Design review of a minibinder against a CdiI immunity protein

A phenylalanine in a glycine-flanked loop marked one side of the site on this target, a CdiI immunity protein domain-containing protein from Gammaproteobacteria. Beside that loop lay helices bearing tryptophans and acidic residues. The structures and binding outcomes described here were all computed, and none was measured.

Target sequence: MVKKVDTMSPMKISIGSIFAAYYGFGFEAYPKASRERLEELVGSENLRDSEKLIEEVVSELGQLRPDWSTQSLESVGDWVKVQMLATRPTLDGLSLDTLAWVFTWSNR

Starting 72-residue binder: KERRLGNLRFARRQLVRYVGPELAARVNAFFDRIMRIVEESDLPEEEFWEIYERAYEEELGPALLRAFRAAQ

In silico complex, binder last:
């Protein structure tokens, strides 16, 4: 039987909400990973799948190598969104904005 | 320094995309003040970011939390 997780999946929960909740975009002054915030959003039954998604996307984020010699931090932030969208076309605007925020904070 | 200012400008820009005009004005004013501290002082990185975090939590945190939950 195919898993009926569409009713238990975060269908009403956008992918951007997952990243924003996990890192605290809008809430926190800087990215602070929180399993508790993520679990509150997606529920205990969806936590593992959500964490797996975050791990995969963040691994891809961590592989990006901008040319810091020719770009400002802001320009790199915009470039990061372009690269991540090209890799994962299903990322929404909130996901991209959150991931770029995480990346630029990590490189402050 | 330039990296610090760049980070603050980017964070502000990302954040204002998700709030209404009144809250956006508060966010802009907050970040303008923080960036002035960067320009006018020579604080160590750790001390500066601690001031930033405390000010953010005090001045923006509650309003932003409400705004983001409403947009959910």
């Amino acid at each position: 039987m195919v898993k009926k997780v569409d009713t238990m999946s975060p269908m009403k929960i956008s992918i951007g909400s997952i990243f924003a909740a996990y890192y605290g975009f809008g809430f926190e002054a800087y990215p602070k990973a929180s399993r508790e915030r993520l679990e509150e959003l997606v529920g205990s039954e969806n936590l593992r799948d959500s964490e797996k998604l975050i791990e995969e996307v963040v691994s891809e984020l961590g592989q990006l190598r901008p040319d810091w010699s020719t770009q400002s931090l802001e320009s790199v932030g915009d470039w990061v969104k372009v690269q991540m969208l090209a890799t994962r076309p299903t990322l929404d605007g909130l996901s991209l904005d959150t991931l770029a925020w995480v990346f630029t904070w990590s490189n402050r | 320094k330039e990296r610090r200012l760049g980070n603050l400008r980017f964070a502000r820009r990302q954040l204002v995309r998700y709030v209404g005009p009144e809250l956006a004005a508060r966010v802009n004013a907050f970040f303008d003040r923080i960036m002035r501290i960067v320009e006018e002082s020579d604080l160590p990185e750790e001390e500066f970011w601690e001031i930033y975090e405390r000010a953010y939590e005090e001045e923006l945190g509650p309003a932003l939390l409400r705004a983001f939950r409403a947009a959910q």

The binder's first helix lay against the target's helices, while its third covered the target loop from F25 to K32. Each mutant was built on the incumbent, the best design up to that point, and compared with it.

Mutant R3->F/L64->N showed a predicted loss in affinity. The binder's R3 had packed against target W68, L73 and R108 and hydrogen-bonded to the backbone of N107. Phenylalanine kept only W68 and L73, and its ring could not make that bond. On the third helix, asparagine gave up the leucine's contact with target G26. Either loss could have been responsible.

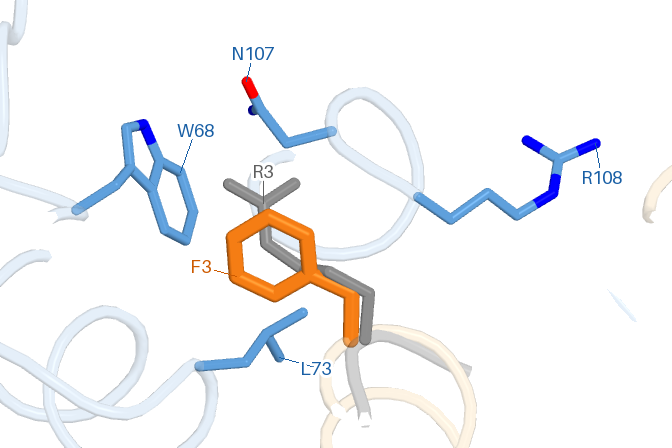
R3->F near target W68, L73, N107 and R108, with the old side chain gray, the new one orange and target residues blue. These views use one predicted model apiece and draw its polar contacts as dashes; the text follows the consensus of the predictions, so the two can differ.

Of the two, the incumbent and Y18->A/Y56->I, the better predicted binder was the incumbent, by far. The binder's Y18 had rested on target F25, L94 and D97, hydrogen-bonding to the last, while Y56 covered E28 and A29. The mutant could not be placed with confidence, so its contacts were unknown. Removing a ring from each helix plausibly left too little to seat it.

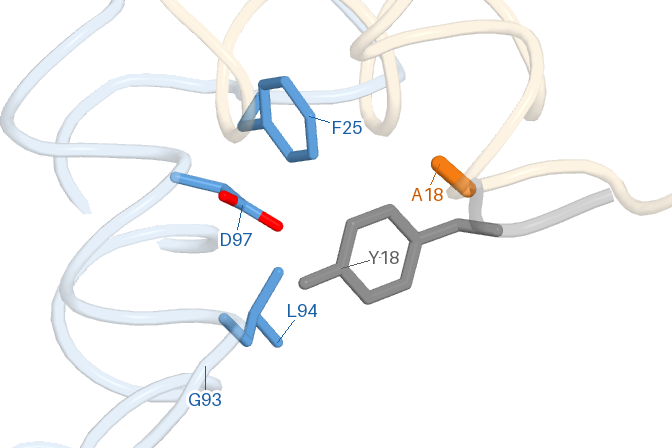
Y18->A, laid onto the earlier design's pose, near target F25, G93, L94 and D97.

Benchmarked against the incumbent, A11->M/R13->S ranked higher for predicted binding. Alanine had scarcely reached target W101, whereas the long, flexible methionine packed against both W101 and W105. Serine surrendered the salt bridge to target D78 but also removed a positive charge near K81. The added nonpolar contact was a likely benefit, though the swaps were not separated. Both were carried forward.

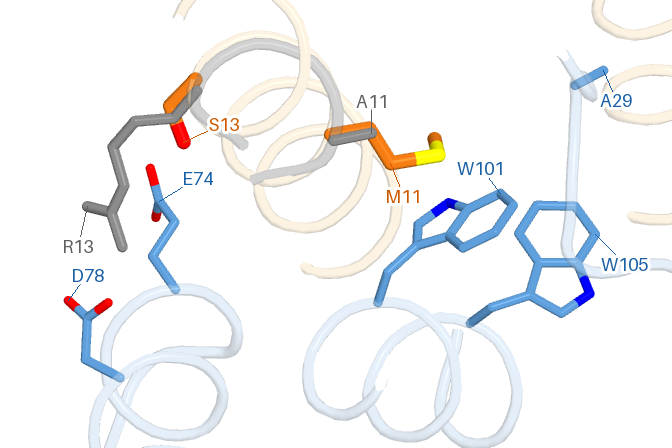
A11->M and R13->S with target A29, E74, D78, W101 and W105.

Taken on its own, F68->W appeared to favor binding in the model. The binder's phenylalanine had packed only on target F27, and the larger indole kept that contact while reaching A21. Broader coverage of this nonpolar patch probably explained the gain, and the mutant became the incumbent.

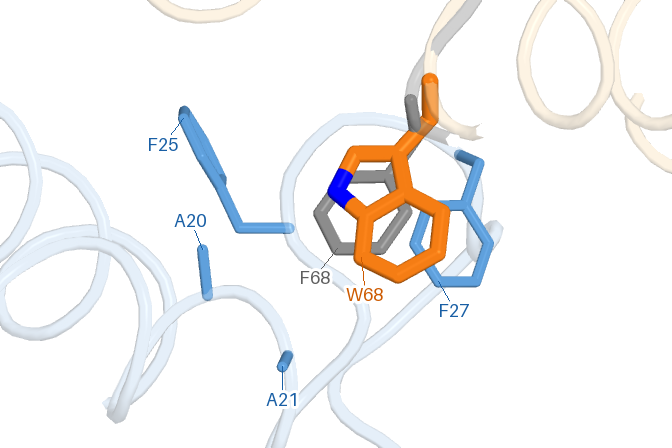
F68->W beside target A20, A21, F25 and F27.

With Y56->F, predicted binding held about steady. The ring still lay on target F27, E28 and A29, but the hydrogen bond to the E28 backbone went with the hydroxyl. This suggested that the ring did most of the work. The incumbent kept its tyrosine.

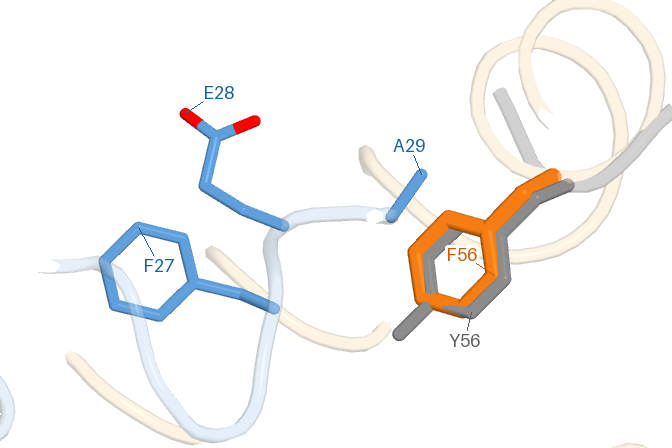
Y56->F against target F27, E28 and A29.

The E45->M mutant was expected to bind much as the incumbent did. Glutamate and methionine both merely grazed target R108, so neither charge nor nonpolar bulk had much to act on. Elsewhere, the binder's Y18 traded its contacts with target D97 for packing on G26. The swap was not kept.

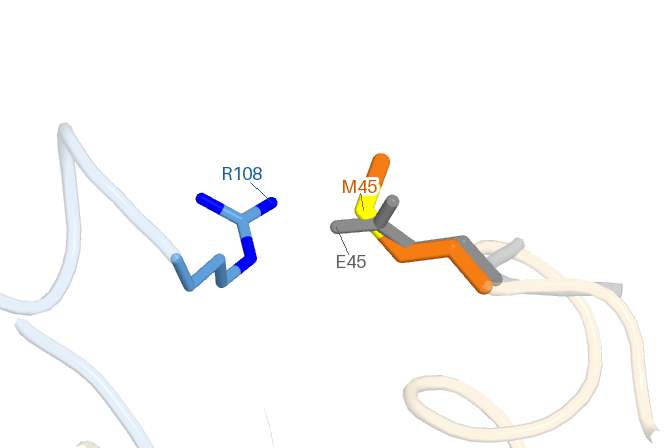
E45->M near target R108.

Mutant R17->K/W68->V brought a computed drop in affinity. Lysine reproduced the arginine's salt bridge to target D97 and its proximity to the like-charged K81. Valine, however, only brushed target G26 and F27, where the binder's tryptophan had covered A21 and F27. That lost packing was the likelier cause, consistent with the earlier gain from a larger ring.

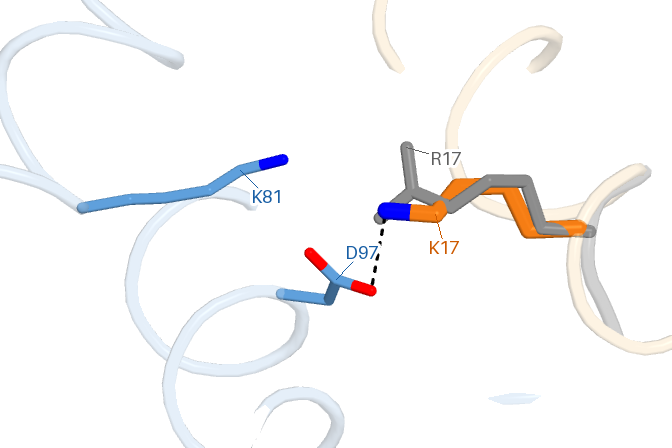
R17->K near target K81 and D97.

Between the incumbent and R3->I/E57->Q, the incumbent was the better predicted binder. Isoleucine retained only target R108, losing W68, L73 and the bond to the N107 backbone. Neutral glutamine could not replace the glutamate's salt bridge to target K32. Both nonpolar replacements for the binder's R3 had thus fared worse, but each came with a second swap, leaving the blame uncertain.

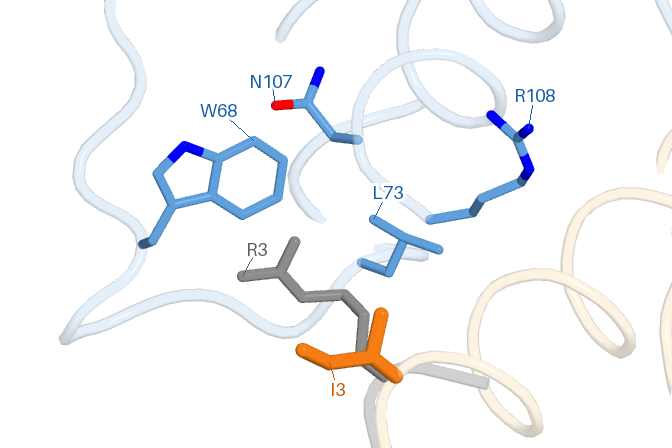
R3->I with target W68, L73, N107 and R108.

Set against the incumbent, E58->R ranked about equally for predicted binding. Neither side chain made a lasting contact with the target, which probably explained why reversing the charge mattered so little. The incumbent stayed.

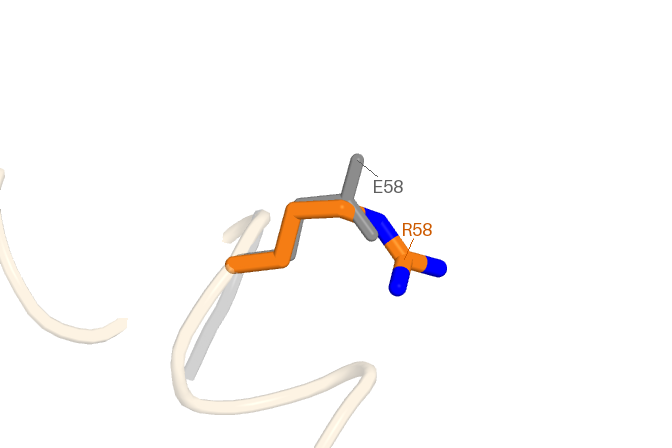
E58->R, with no target residue close enough to be drawn.

By itself, Q72->E appeared to disfavor modelled binding. The binder's terminal glutamine had only skimmed target L41, and glutamate made no persistent contact. So small a change in contacts did not explain the decline.

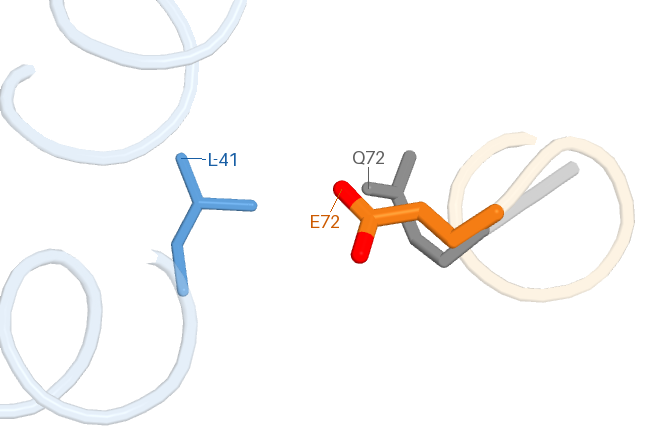
Q72->E near target L41.

With R9->Q/Y56->E, predicted binding deteriorated sharply. Glutamine lost the arginine's packing and salt bridge with target E74. Glutamate at binder position 56 gained a salt bridge to target K32, but stopped packing on F27 and E28 and put a negative charge beside the latter. Since phenylalanine had been tolerated here, losing the ring was a plausible cause, alongside the broken bridge to E74.

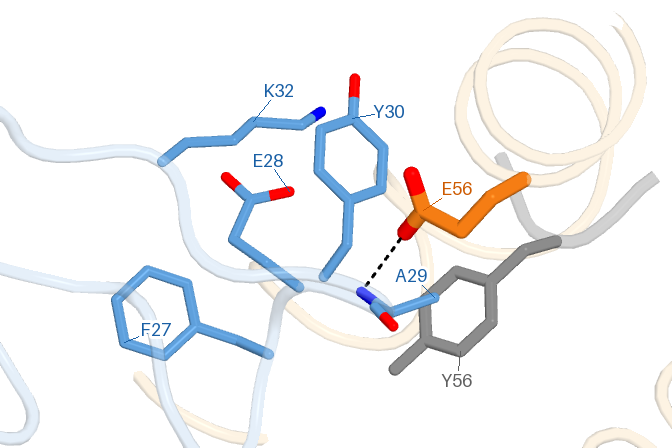
Y56->E among target F27, E28, A29, Y30 and K32.

The N7->L/S13->R mutant was expected to bind more tightly than the incumbent. Asparagine had touched target L73 and hydrogen-bonded to the T104 backbone. Leucine gave up that bond but packed against L73, T104, W105 and R108, a largely nonpolar surface suited to its branched side chain. The restored arginine formed salt bridges with target E74 and D78. Either swap could have helped, and both were carried forward.

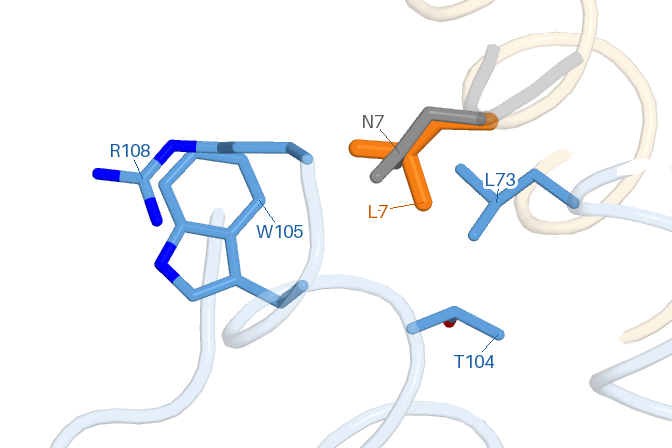
N7->L amid target L73, T104, W105 and R108.

Mutant L7->F produced essentially no change in computed affinity. The ring kept target T104 and W105 and reached W101, but let go of L73 and R108. The patch seemed to accept either hydrophobic shape, and leucine remained.

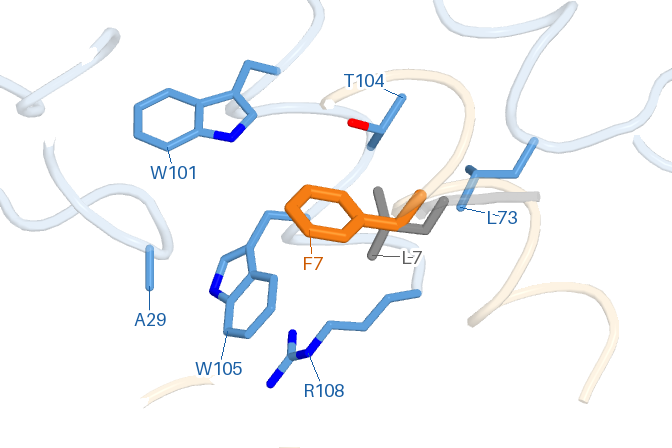
L7->F with target L73, W101, T104, W105 and R108.

Of the incumbent and R13->E/E53->K, neither was clearly the better predicted binder. Binder position 13 lost its salt bridges to target E74 and D78. Position 53 lost its bridge to K32 and hydrogen bond to Y30, although lysine packed on Y30 and W105. Either those polar contacts were worth little or new packing offset them. The pair was not adopted.

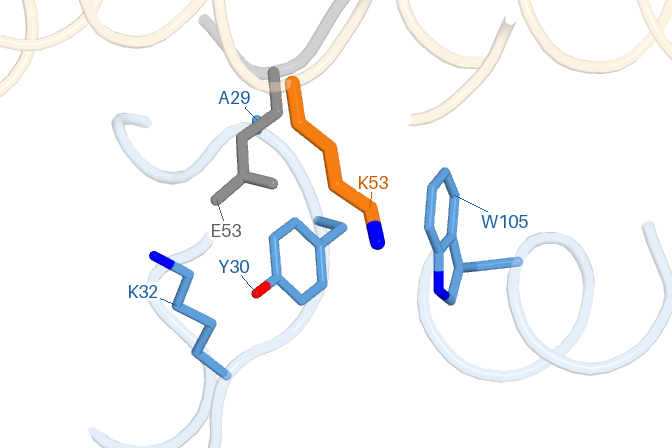
E53->K near target A29, Y30, K32 and W105.

Compared with the incumbent, L15->Y/L65->A ranked far lower for predicted binding. Tyrosine exchanged the leucine's packing on target G26 for a hydrogen bond to the E28 backbone. Alanine still touched target F27, but the binder's Y56 and L64 no longer did, and E57 lost its bridge to K32. The pair may have disturbed how the third helix sat on the loop.

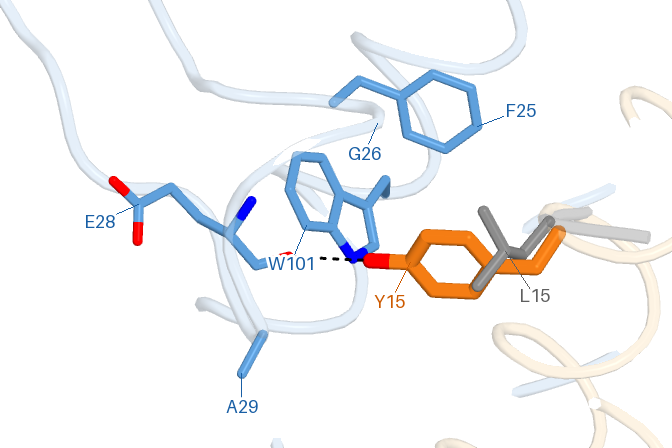
L15->Y with target F25, G26, E28, A29 and W101.

Alone, Y52->L appeared to weaken modelled binding greatly. The tyrosine had packed on target A29 and hydrogen-bonded to its backbone, while the shorter leucine, lacking a hydroxyl, hardly reached it. The binder's M11 also lost contact with target W101. The tyrosine probably anchored this region, though its ring and hydroxyl were not tested separately.

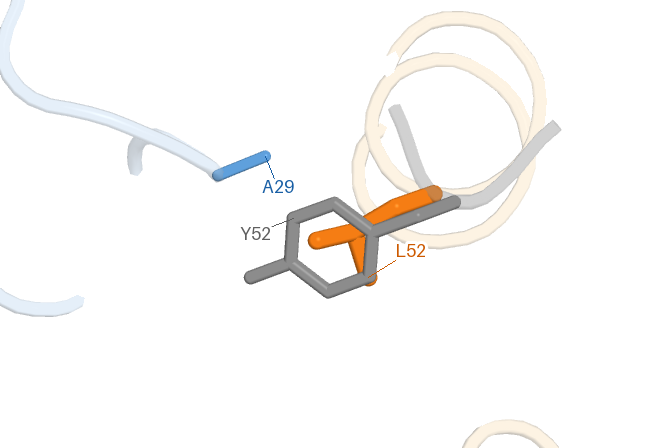
Y52->L beside target A29.

The best design overall was the incumbent established by N7->L/S13->R. It differed from the start by N7->L/A11->M/F68->W, ranked far higher for predicted binding and had a confidently modelled interface.

Final binder: KERRLGLLRFMRRQLVRYVGPELAARVNAFFDRIMRIVEESDLPEEEFWEIYERAYEEELGPALLRAWRAAQ

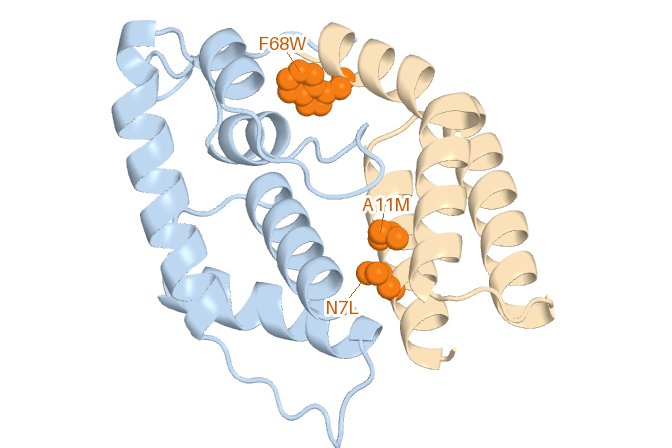
The final complex, with the target pale blue, the binder pale orange and side chains that differ from the start as orange spheres.

For this target, the predictions favored close nonpolar coverage of the loop and the tryptophan patch. Single swaps supported tryptophan at binder position 68 over target A21 and F27, and tyrosine at 52 against A29. Tyrosine or phenylalanine served at 56, and leucine or phenylalanine at 7 against target T104 and W105. Paired swaps gave less certain support to the binder's M11, Y18, L15, L64 and L65, and to its polar contacts from R3 to target N107, R9 to E74 and E57 to K32. The binder's F10 and Q14 sat in the interface but were never varied.

Binder positions 45 and 58, and 13 and 53 when changed together, appeared tolerant. The predictions argued against leucine at 52, glutamate at 72 and, with the caveat of paired swaps, a bulky ring at 15, nonpolar replacements at 3, or loss of the rings at 18, 56 and 68.